Mutating a nanobody against a CopC domain protein

The target was a CopC domain-containing protein from Paraburkholderia, and the sequence used may represent just one domain of it.

Target sequence: MKPIDSSRLSPRASRAARVAAACATALAFSSIAFAHALPTSREPAPNATVSAPNQVTIHFSEPLEPAFSKITLTDANSGAAVAGTSEVDPQDKKTMHLAVQTLAPGRYTVHWNVVASDGHRTHGDYAFTVK

Starting nanobody (VHH) sequence: QVQLQESGGGLVQPGGSLRLSCAASGFTFSTSGMSWVRQAPGEGREWVSDILGSGARTFYADSVKGRFTIARDNVKNTLYLLMDSLKSDDTAVYYCARSPEDVSTEDTDYYDHWGQGTQVTVSS

Predicted starting complex, target first:
């Protein structure tokens, strides 16, 4: 069966063909509807208390544009930037890492700013604690 | 119960200004991203501006950048939109919307609670 184009549907092919085309269209639109990248997991997790990590990892729902996607970290008490190197994982475009030096005990805020491969921007903040 | 209540809309001439407010209750306001979204008659929802929980990080649609200012008061649990240099294209119902996390996105389907809206009309 040829792919159904809604502009080619006749009145007699109405409900069954339109339902099938709507389902195919809905599946395509469902893929497009998740084009905005949102975190699916974070390591350290939001509000977790952990031993000093050597990186922050965020997994996203969509592939990211490496040139426009960045994670940074600040000390939540002082507001001071924490040195680190942010990258999209070369083996998995849905994953970002921020490599960090040894973190002193304290609370840290993660700032993430990402662009999905279709160009949509998403931003967010969360915190974790180093014991 | 989460409640969002907008105010400050009205009729204004082109080039005029308005300040919208959104009173929030029933959740921890300071850790939620907040958004202004607008809807013109017969149109879909259009994302306008976001602000993250601390108030330090703000984001604007290109159509309003430089004219609108989003702000929040985490003591009063109130979100604001200062609108300057208003144009006829800014005529819409303006909604306050809550992010379930400290996240901002242009995807208006992401927000989980909405106010009833306030009408802004820009007419010559």
């Amino acid at each position: 069966m040829k792919p159904i184009d809604s502009s080619r549907l006749s009145p007699r092919a109405s409900r069954a063909a339109r339902v099938a085309a709507a389902c195919a269209t809905a599946l395509a639109f469902s893929s497009i509807a998740f084009a905005h990248a949102l975190p699916t997991s974070r390591e350290p997790a939001p509000n977790a208390t952990v031993s000093a990590p050597n990186q922050v990892t965020i997994h996203f729902s969509e592939p990211l544009e490496p040139a426009f996607s960045k994670i940074t970290l600040t000390d939540a008490n002082s507001g001071a930037a924490v040195a680190g190197t942010s990258e999209v994982d070369p083996q998995d475009k849905k994953t970002m890492h921020l490599a960090v030096q040894t973190l002193a005990p304290g609370r840290y805020t993660v700032h993430w700013n990402v662009v999905a491969s279709d160009g949509h921007r998403t931003h967010g903040d969360y915190a974790f604690t180093v014991k | 119960q989460v409640q969002l209540q907008e105010s400050g809309g009205g009729l204004v001439q082109p080039g005029g200004s308005l300040r919208l407010s959104c009173a929030a209750s029933g959740f921890t306001f300071s850790t939620s991203g907040m958004s202004w979204v607008r809807q013109a008659p017969g149109e879909g929802r259009e994302w306008v501006s976001d602000i993250l929980g601390s108030g330090a990080r703000t984001f604007y649609a290109d159509s309003v950048k430089g004219r609108f200012t989003i702000a929040r008061d985490n003591v009063k649990n109130t979100l604001y939109l200062l609108m300057d240099s208003l144009k006829s294209d800014d005529t819409a119902v303006y909604y306050c919307a809550r992010s379930p996390e400290d996240v901002s996105t242009e995807d208006t389907d992401y927000y989980d609670h909405w106010g009833q809206g306030t009408q802004v009309t820009v007419s010559s």

The site lay mainly on the target's strands, at His120 to Asp125, His111 to Asn113 and Arg42, with Ala35, His36 and Leu38 contributed by loops. The binder approached it through CDR2 and CDR3. All structures and effects on binding were computed from models of the complex, not measured. Each step made a mutation in the best binder so far, called the incumbent.

1. Val103 in the binder's CDR3, which rested against target Trp112, was changed to Asp. The mutation left the predicted hold on the target far looser than the incumbent's, and no reliable pose emerged. A carboxylate was probably a poor substitute for a nonpolar group beside the indole ring, where it would shed water without compensation.

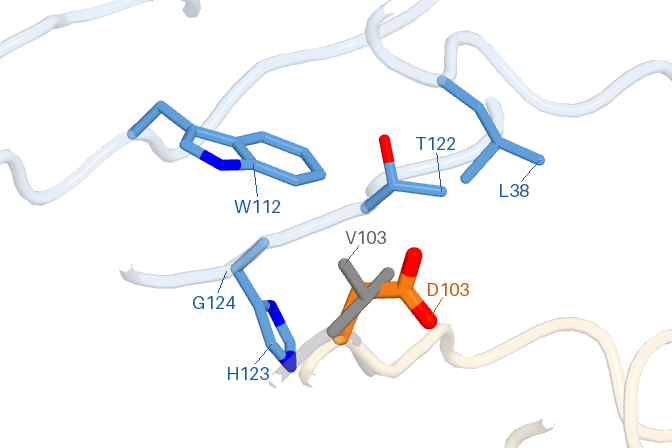
Binder Val103 to Asp is shown near target Leu38, Trp112 and Thr122, with the old side chain gray, the new one orange and target residues blue. Only one of the repeated predictions is pictured each time, with dashes for its possible hydrogen bonds; the description keeps to bonds found in a majority of the models.

2. Binder Phe59 in CDR2, which lay against target His123, became Arg. The resulting complex was predicted to be much looser. Arg59 touched and hydrogen-bonded to that histidine, but binder Arg57 traded its bonds to target Asn113 and Gly124 for bonding to His111, and binder Glu101 lost its salt bridge to target Arg42. The new contacts apparently did not repay this disturbance.

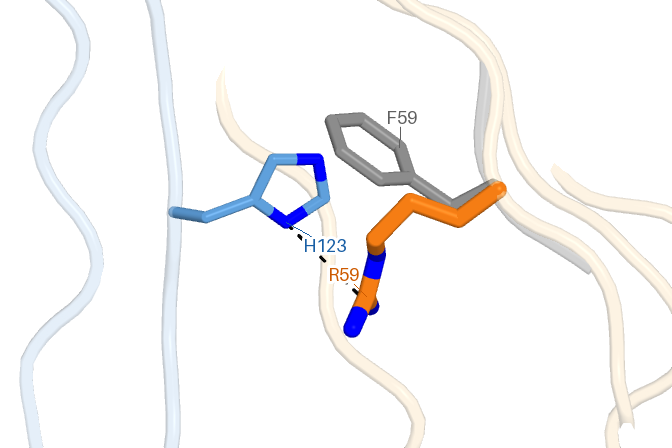
Binder Phe59 to Arg is shown with target His123, the old binder overlaid on the new pose.

3. The same Phe59, the binder's aromatic contact with target His123, was changed to Ile. The computed verdict for binding was severe impairment. The binder could not be placed with confidence, perhaps because a branched aliphatic group could not reproduce the flat face of the ring.

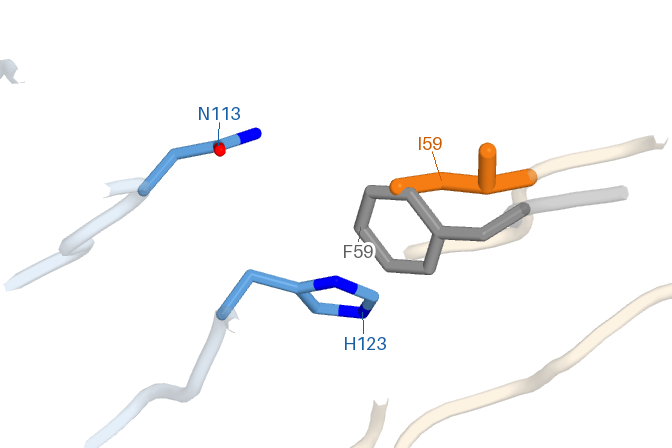
Binder Phe59 to Ile is shown with target Asn113 and His123.

4. Binder Ser99 in CDR3, which had no consistent contact with the target, became Ile. This left the modelled grip far looser, with no dependable pose. Contacts did not explain the result, although the added bulk may have distorted the loop.

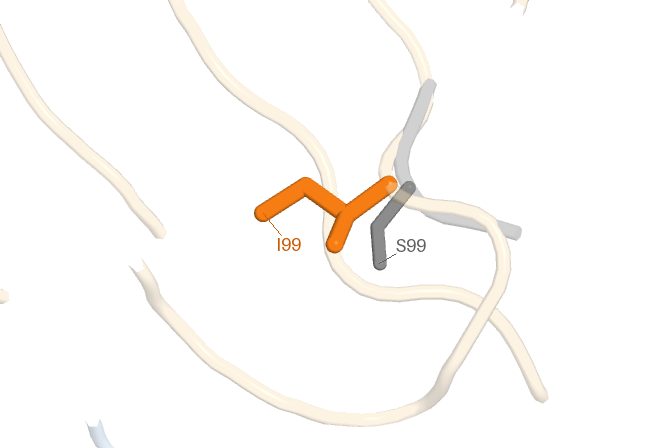
Binder Ser99 to Ile is overlaid on the earlier pose, with no target residue near enough to draw.

5. Binder Tyr110 in CDR3, which leaned on target Leu38, was replaced by Asp. The complex was expected to be much weaker than the incumbent's, and its arrangement was uncertain. A short, charged side chain presumably could not cover the leucine as the aromatic ring had.

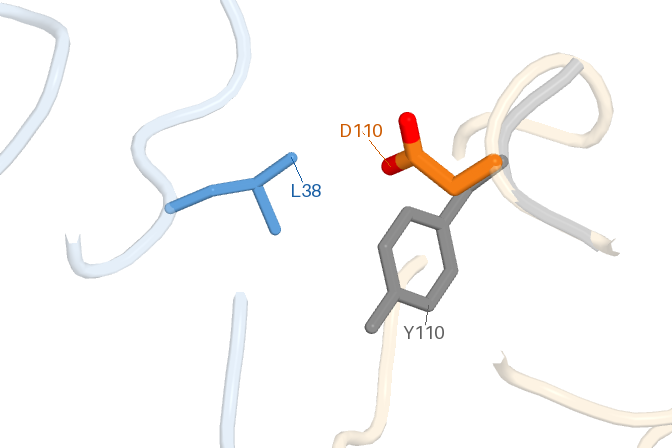
Binder Tyr110 to Asp is overlaid on the earlier pose beside target Leu38.

6. Binder Ser99, without a steady partner on the target, was next changed to Asp. The prediction was a large impairment of binding, and no trustworthy pose was found. Since nonpolar and charged replacements fared alike, the small serine may have been supporting the shape of CDR3.

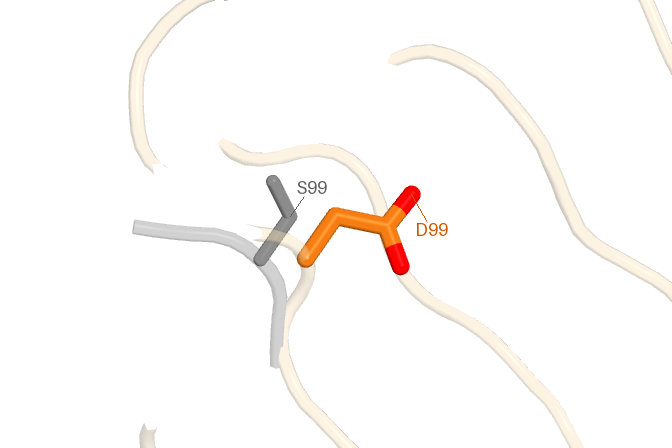
Binder Ser99 to Asp is overlaid on the earlier pose, with no target residue close enough to show.

7. Binder Asp102 in CDR3 was changed to His. It had shared backbone hydrogen bonding with target Asp125, while their negative charges lay close together. The mutation left the predicted hold far looser, and the binder had no well-defined placement. Histidine removed the like charge, but its ring was possibly too bulky for this position.

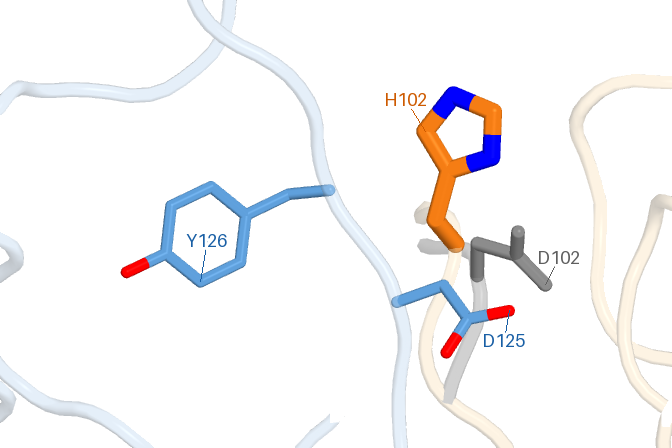
Binder Asp102 to His is overlaid on the earlier pose beside target Asp125 and Tyr126.

8. Binder Glu106 in CDR3, which formed a salt bridge with target Arg121, became Tyr. The modelled complex was much looser than the incumbent's and lacked a convincing pose. Loss of the charge pair, the bulk of the ring, or both could have been responsible.

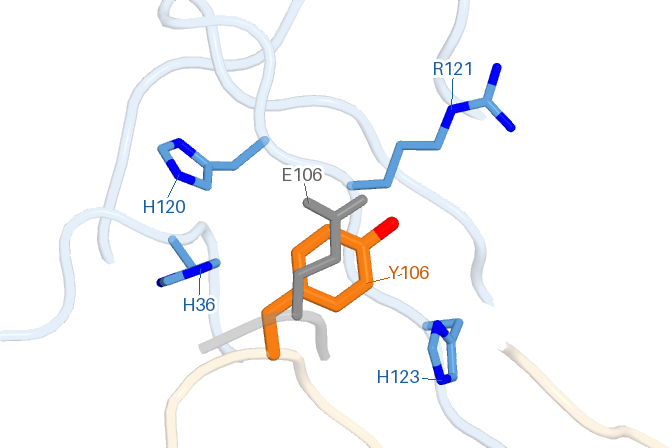
Binder Glu106 to Tyr is shown with target His36, His120, Arg121 and His123.

9. Binder Asp102, backbone-bonded to target Asp125 despite their like charges, was changed to Asn. The computed verdict for binding was improvement, and this design became the incumbent. Asn102 kept the backbone pairing and added side-chain bonding to the backbone of target Asp125. Binder Leu52 now touched target His123, binder Thr105 bonded to target Thr122, and binder Glu106 paired backbones with target Arg121. The amide probably relieved repulsion while, unlike histidine, preserving the size and shape of aspartate.

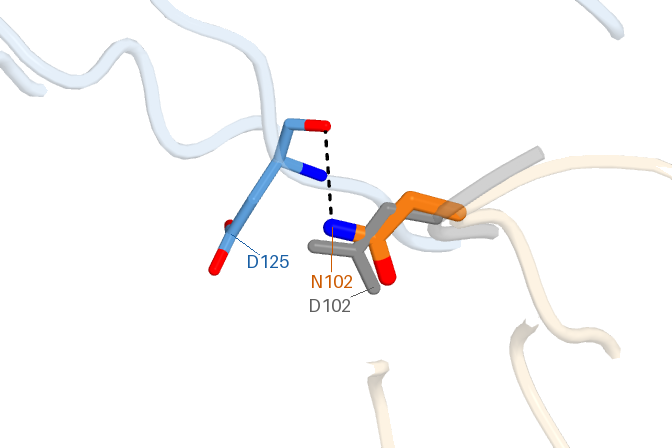
Binder Asp102 to Asn is shown with target Asp125.

10. With Asn102 carried forward, binder Asp50 in CDR2, which hydrogen-bonded to target His123, became Leu. The predicted hold was far looser than the new incumbent's. Leucine touched the histidine without bonding to it, and the recently gained CDR3 bonds to target Thr122 and Arg121 disappeared, although binder Asp107 bonded to target His120. A polar partner for His123 seemed to help align the interface.

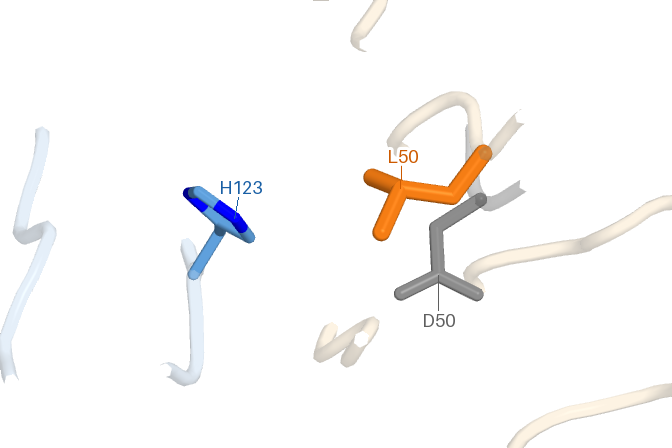
Binder Asp50 to Leu is shown with target His123.

11. Binder Ser104 in CDR3, which hydrogen-bonded to target His123 through both backbone and side chain, was changed to Gln. The complex was predicted to be much weaker, and no reliable pose was obtained. Glutamine can also form hydrogen bonds, but it was probably too long where the backbones ran so close.

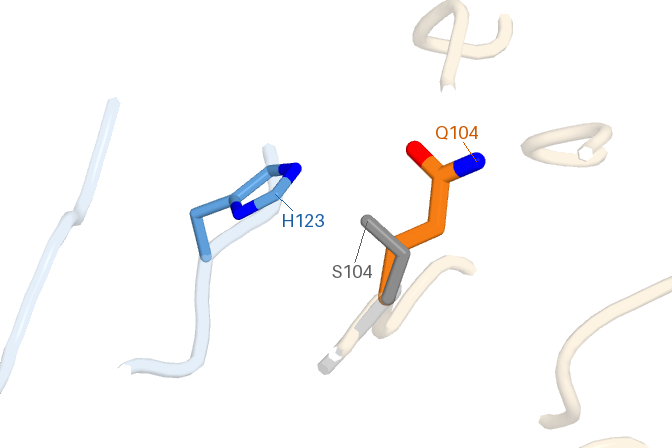
Binder Ser104 to Gln is shown with target His123.

12. Binder Leu52 in CDR2, which sat against target His123 and Gly124, became Arg. The modelled result was a large impairment of binding. Arg52 lay against target Asp125 in a shifted pose, and hydrogen bonds from binder Arg57, Asn102 and Thr105 were lost. The long, charged side chain apparently displaced the binder without earning a salt bridge of its own.

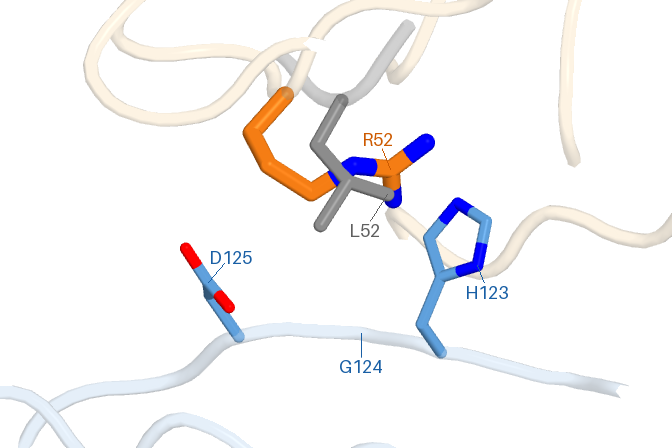
Binder Leu52 to Arg is shown with target His123, Gly124 and Asp125.

13. Binder Val103, in contact with target Trp112, was changed to Pro. This left the computed grip far looser and the pose unresolved. Proline restricts the backbone and lacks an amide hydrogen, so it may have disrupted the strand-like pairing made by binder residues 102 and 104 on either side.

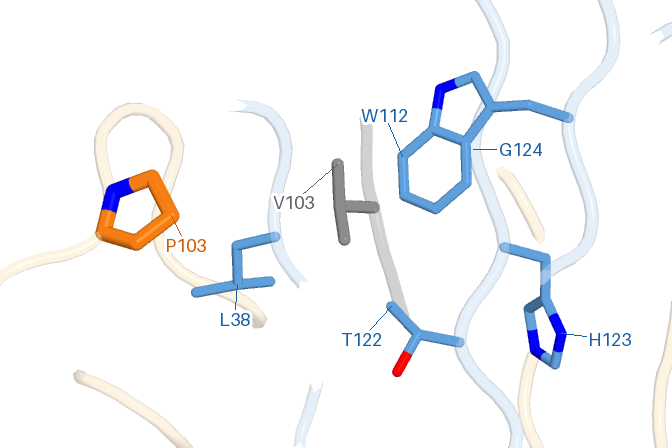
Binder Val103 to Pro is overlaid on the earlier pose near target Leu38, Trp112 and Thr122.

14. Binder Arg57 in CDR2 was changed to Ile. It had formed a salt bridge with target Asp125 and hydrogen bonds to target Asn113 and the backbones of Trp112 and Gly124. The complex was expected to be much looser. Ile57 merely rested on target His111, and CDR3, despite some new contacts, lost its backbone pairing with target Asp125 and Arg121. The guanidinium group had probably anchored the binder across the target's strands.

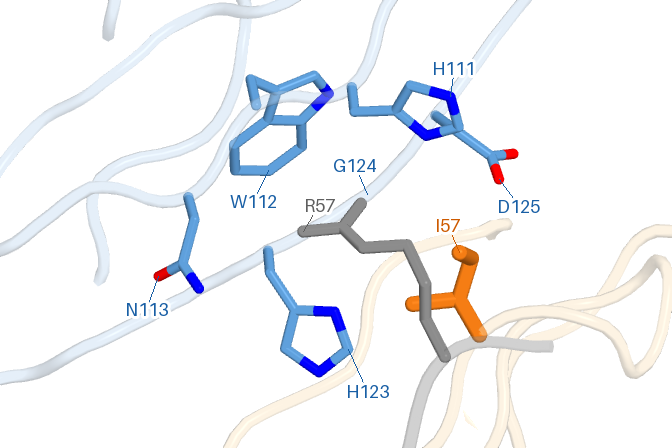
Binder Arg57 to Ile is shown with target His111 to Asn113 and His123 to Asp125.

15. Binder Phe59, still against target His123, was changed to Ile, now in the presence of Asn102. The predicted verdict for binding was severe impairment. Ile59 did reach the histidine, but binder Arg57 lost its bonds to target Trp112, Asn113 and Gly124. This suggested that the phenyl ring also helped to position the nearby arginine.

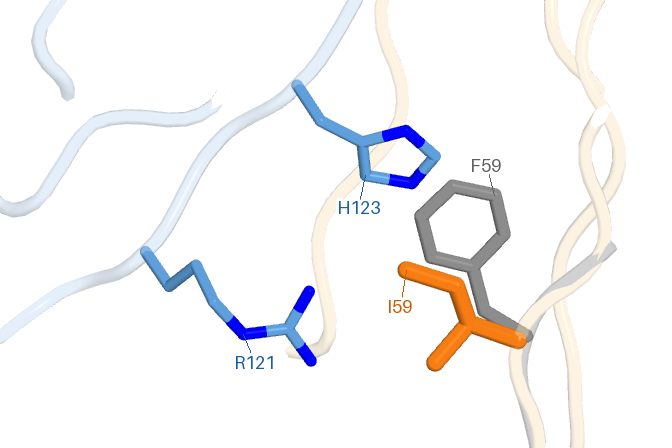
Binder Phe59 to Ile is shown with target Arg121 and His123, the old binder overlaid on the new pose.

16. Binder Ser104, bonded through backbone and side chain to target His123, became Phe. The mutation left the modelled hold far looser. Phe104 kept the backbone pairing and pressed on the histidine, but the pose moved. CDR3 gained contacts with target Pro39 and His36, while binder Leu52 left target His123 and Gly124, and binder Arg57 lost its bond to target Trp112. As with glutamine, size was the likely difficulty.

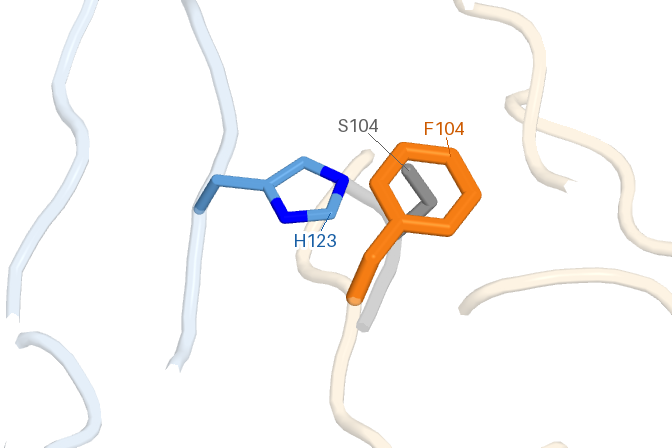
Binder Ser104 to Phe is shown with target His123, the old binder overlaid on the new pose.

17. Binder Phe59, whose ring met target His123, was changed to Ser. The computed complex was much looser than the incumbent's. Serine only grazed the histidine, and binder Arg57 again exchanged its bonds to target Asn113 and Gly124 for bonding to His111. Charged, aliphatic and small polar replacements thus all pointed to a need for the ring.

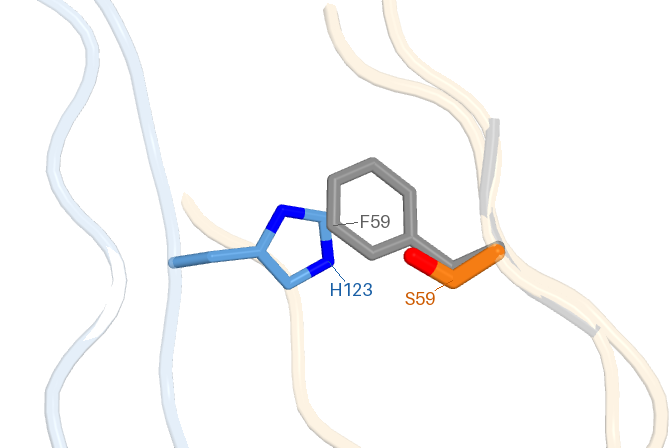
Binder Phe59 to Ser is shown with target His123, the old binder overlaid on the new pose.

18. Binder Glu106, which in the incumbent lay against target Arg121 and paired with its backbone, became Asp. The predicted verdict for binding was improvement, and the mutation was kept. Asp106 retained those contacts and added a salt bridge to target Arg121, along with hydrogen bonds to that residue's backbone and to target His120. The shorter side chain probably placed the carboxylate better while the backbones stayed paired.

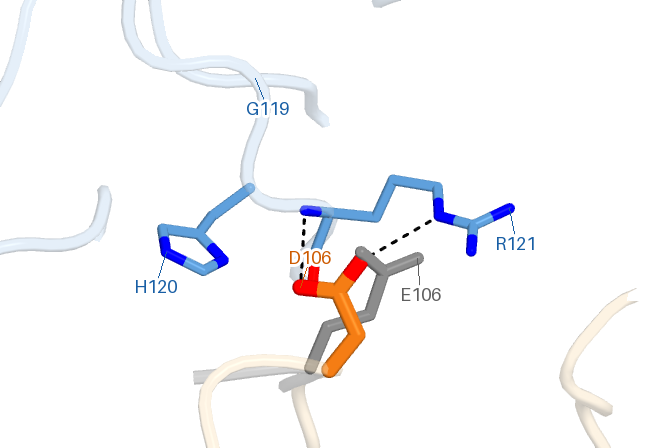
Binder Glu106 to Asp is shown with target Gly119, His120 and Arg121.

The best design overall carried Asp102 to Asn and Glu106 to Asp. It was predicted to bind far better than the starting nanobody, and its interface was modelled with confidence.

Final nanobody sequence: QVQLQESGGGLVQPGGSLRLSCAASGFTFSTSGMSWVRQAPGEGREWVSDILGSGARTFYADSVKGRFTIARDNVKNTLYLLMDSLKSDDTAVYYCARSPENVSTDDTDYYDHWGQGTQVTVSS

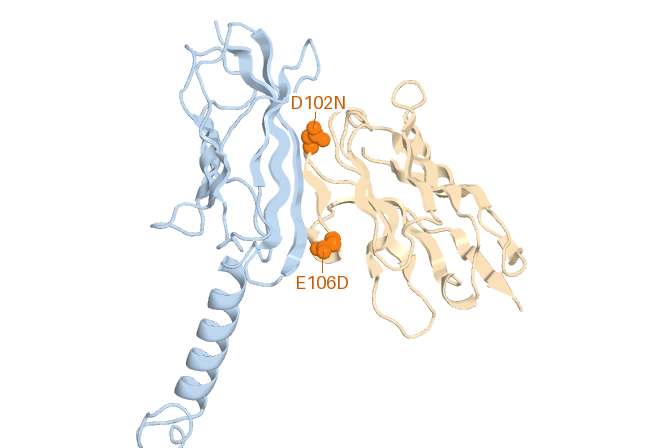
The whole final complex is shown with the target pale blue, the binder pale orange and the side chains that differ from the start as orange spheres.

The predictions favored a binder whose CDR3 ran along the target like an added strand, with binder positions 102, 104 and 106 paired to the backbones of target Asp125, His123 and Arg121. Compact side chains suited these positions: a neutral Asn facing the aspartate, a small Ser facing the histidine, and a short, acidic Asp facing the arginine. Nonpolar contact came from binder Val103 on target Trp112 and binder Tyr110 on target Leu38.

In CDR2, the models favored surrounding target His123 with the binder's polar Asp50, aliphatic Leu52 and aromatic Phe59, while binder Arg57 bridged target Trp112, Asn113, Gly124 and Asp125. They disfavored like charge opposite target Asp125, bulk or proline in the paired stretch, charge in place of nonpolar contacts, and nonpolar replacements for binder Asp50 or Arg57. They also favored keeping the small Ser99 of the binder, even though it made no steady contact with the target.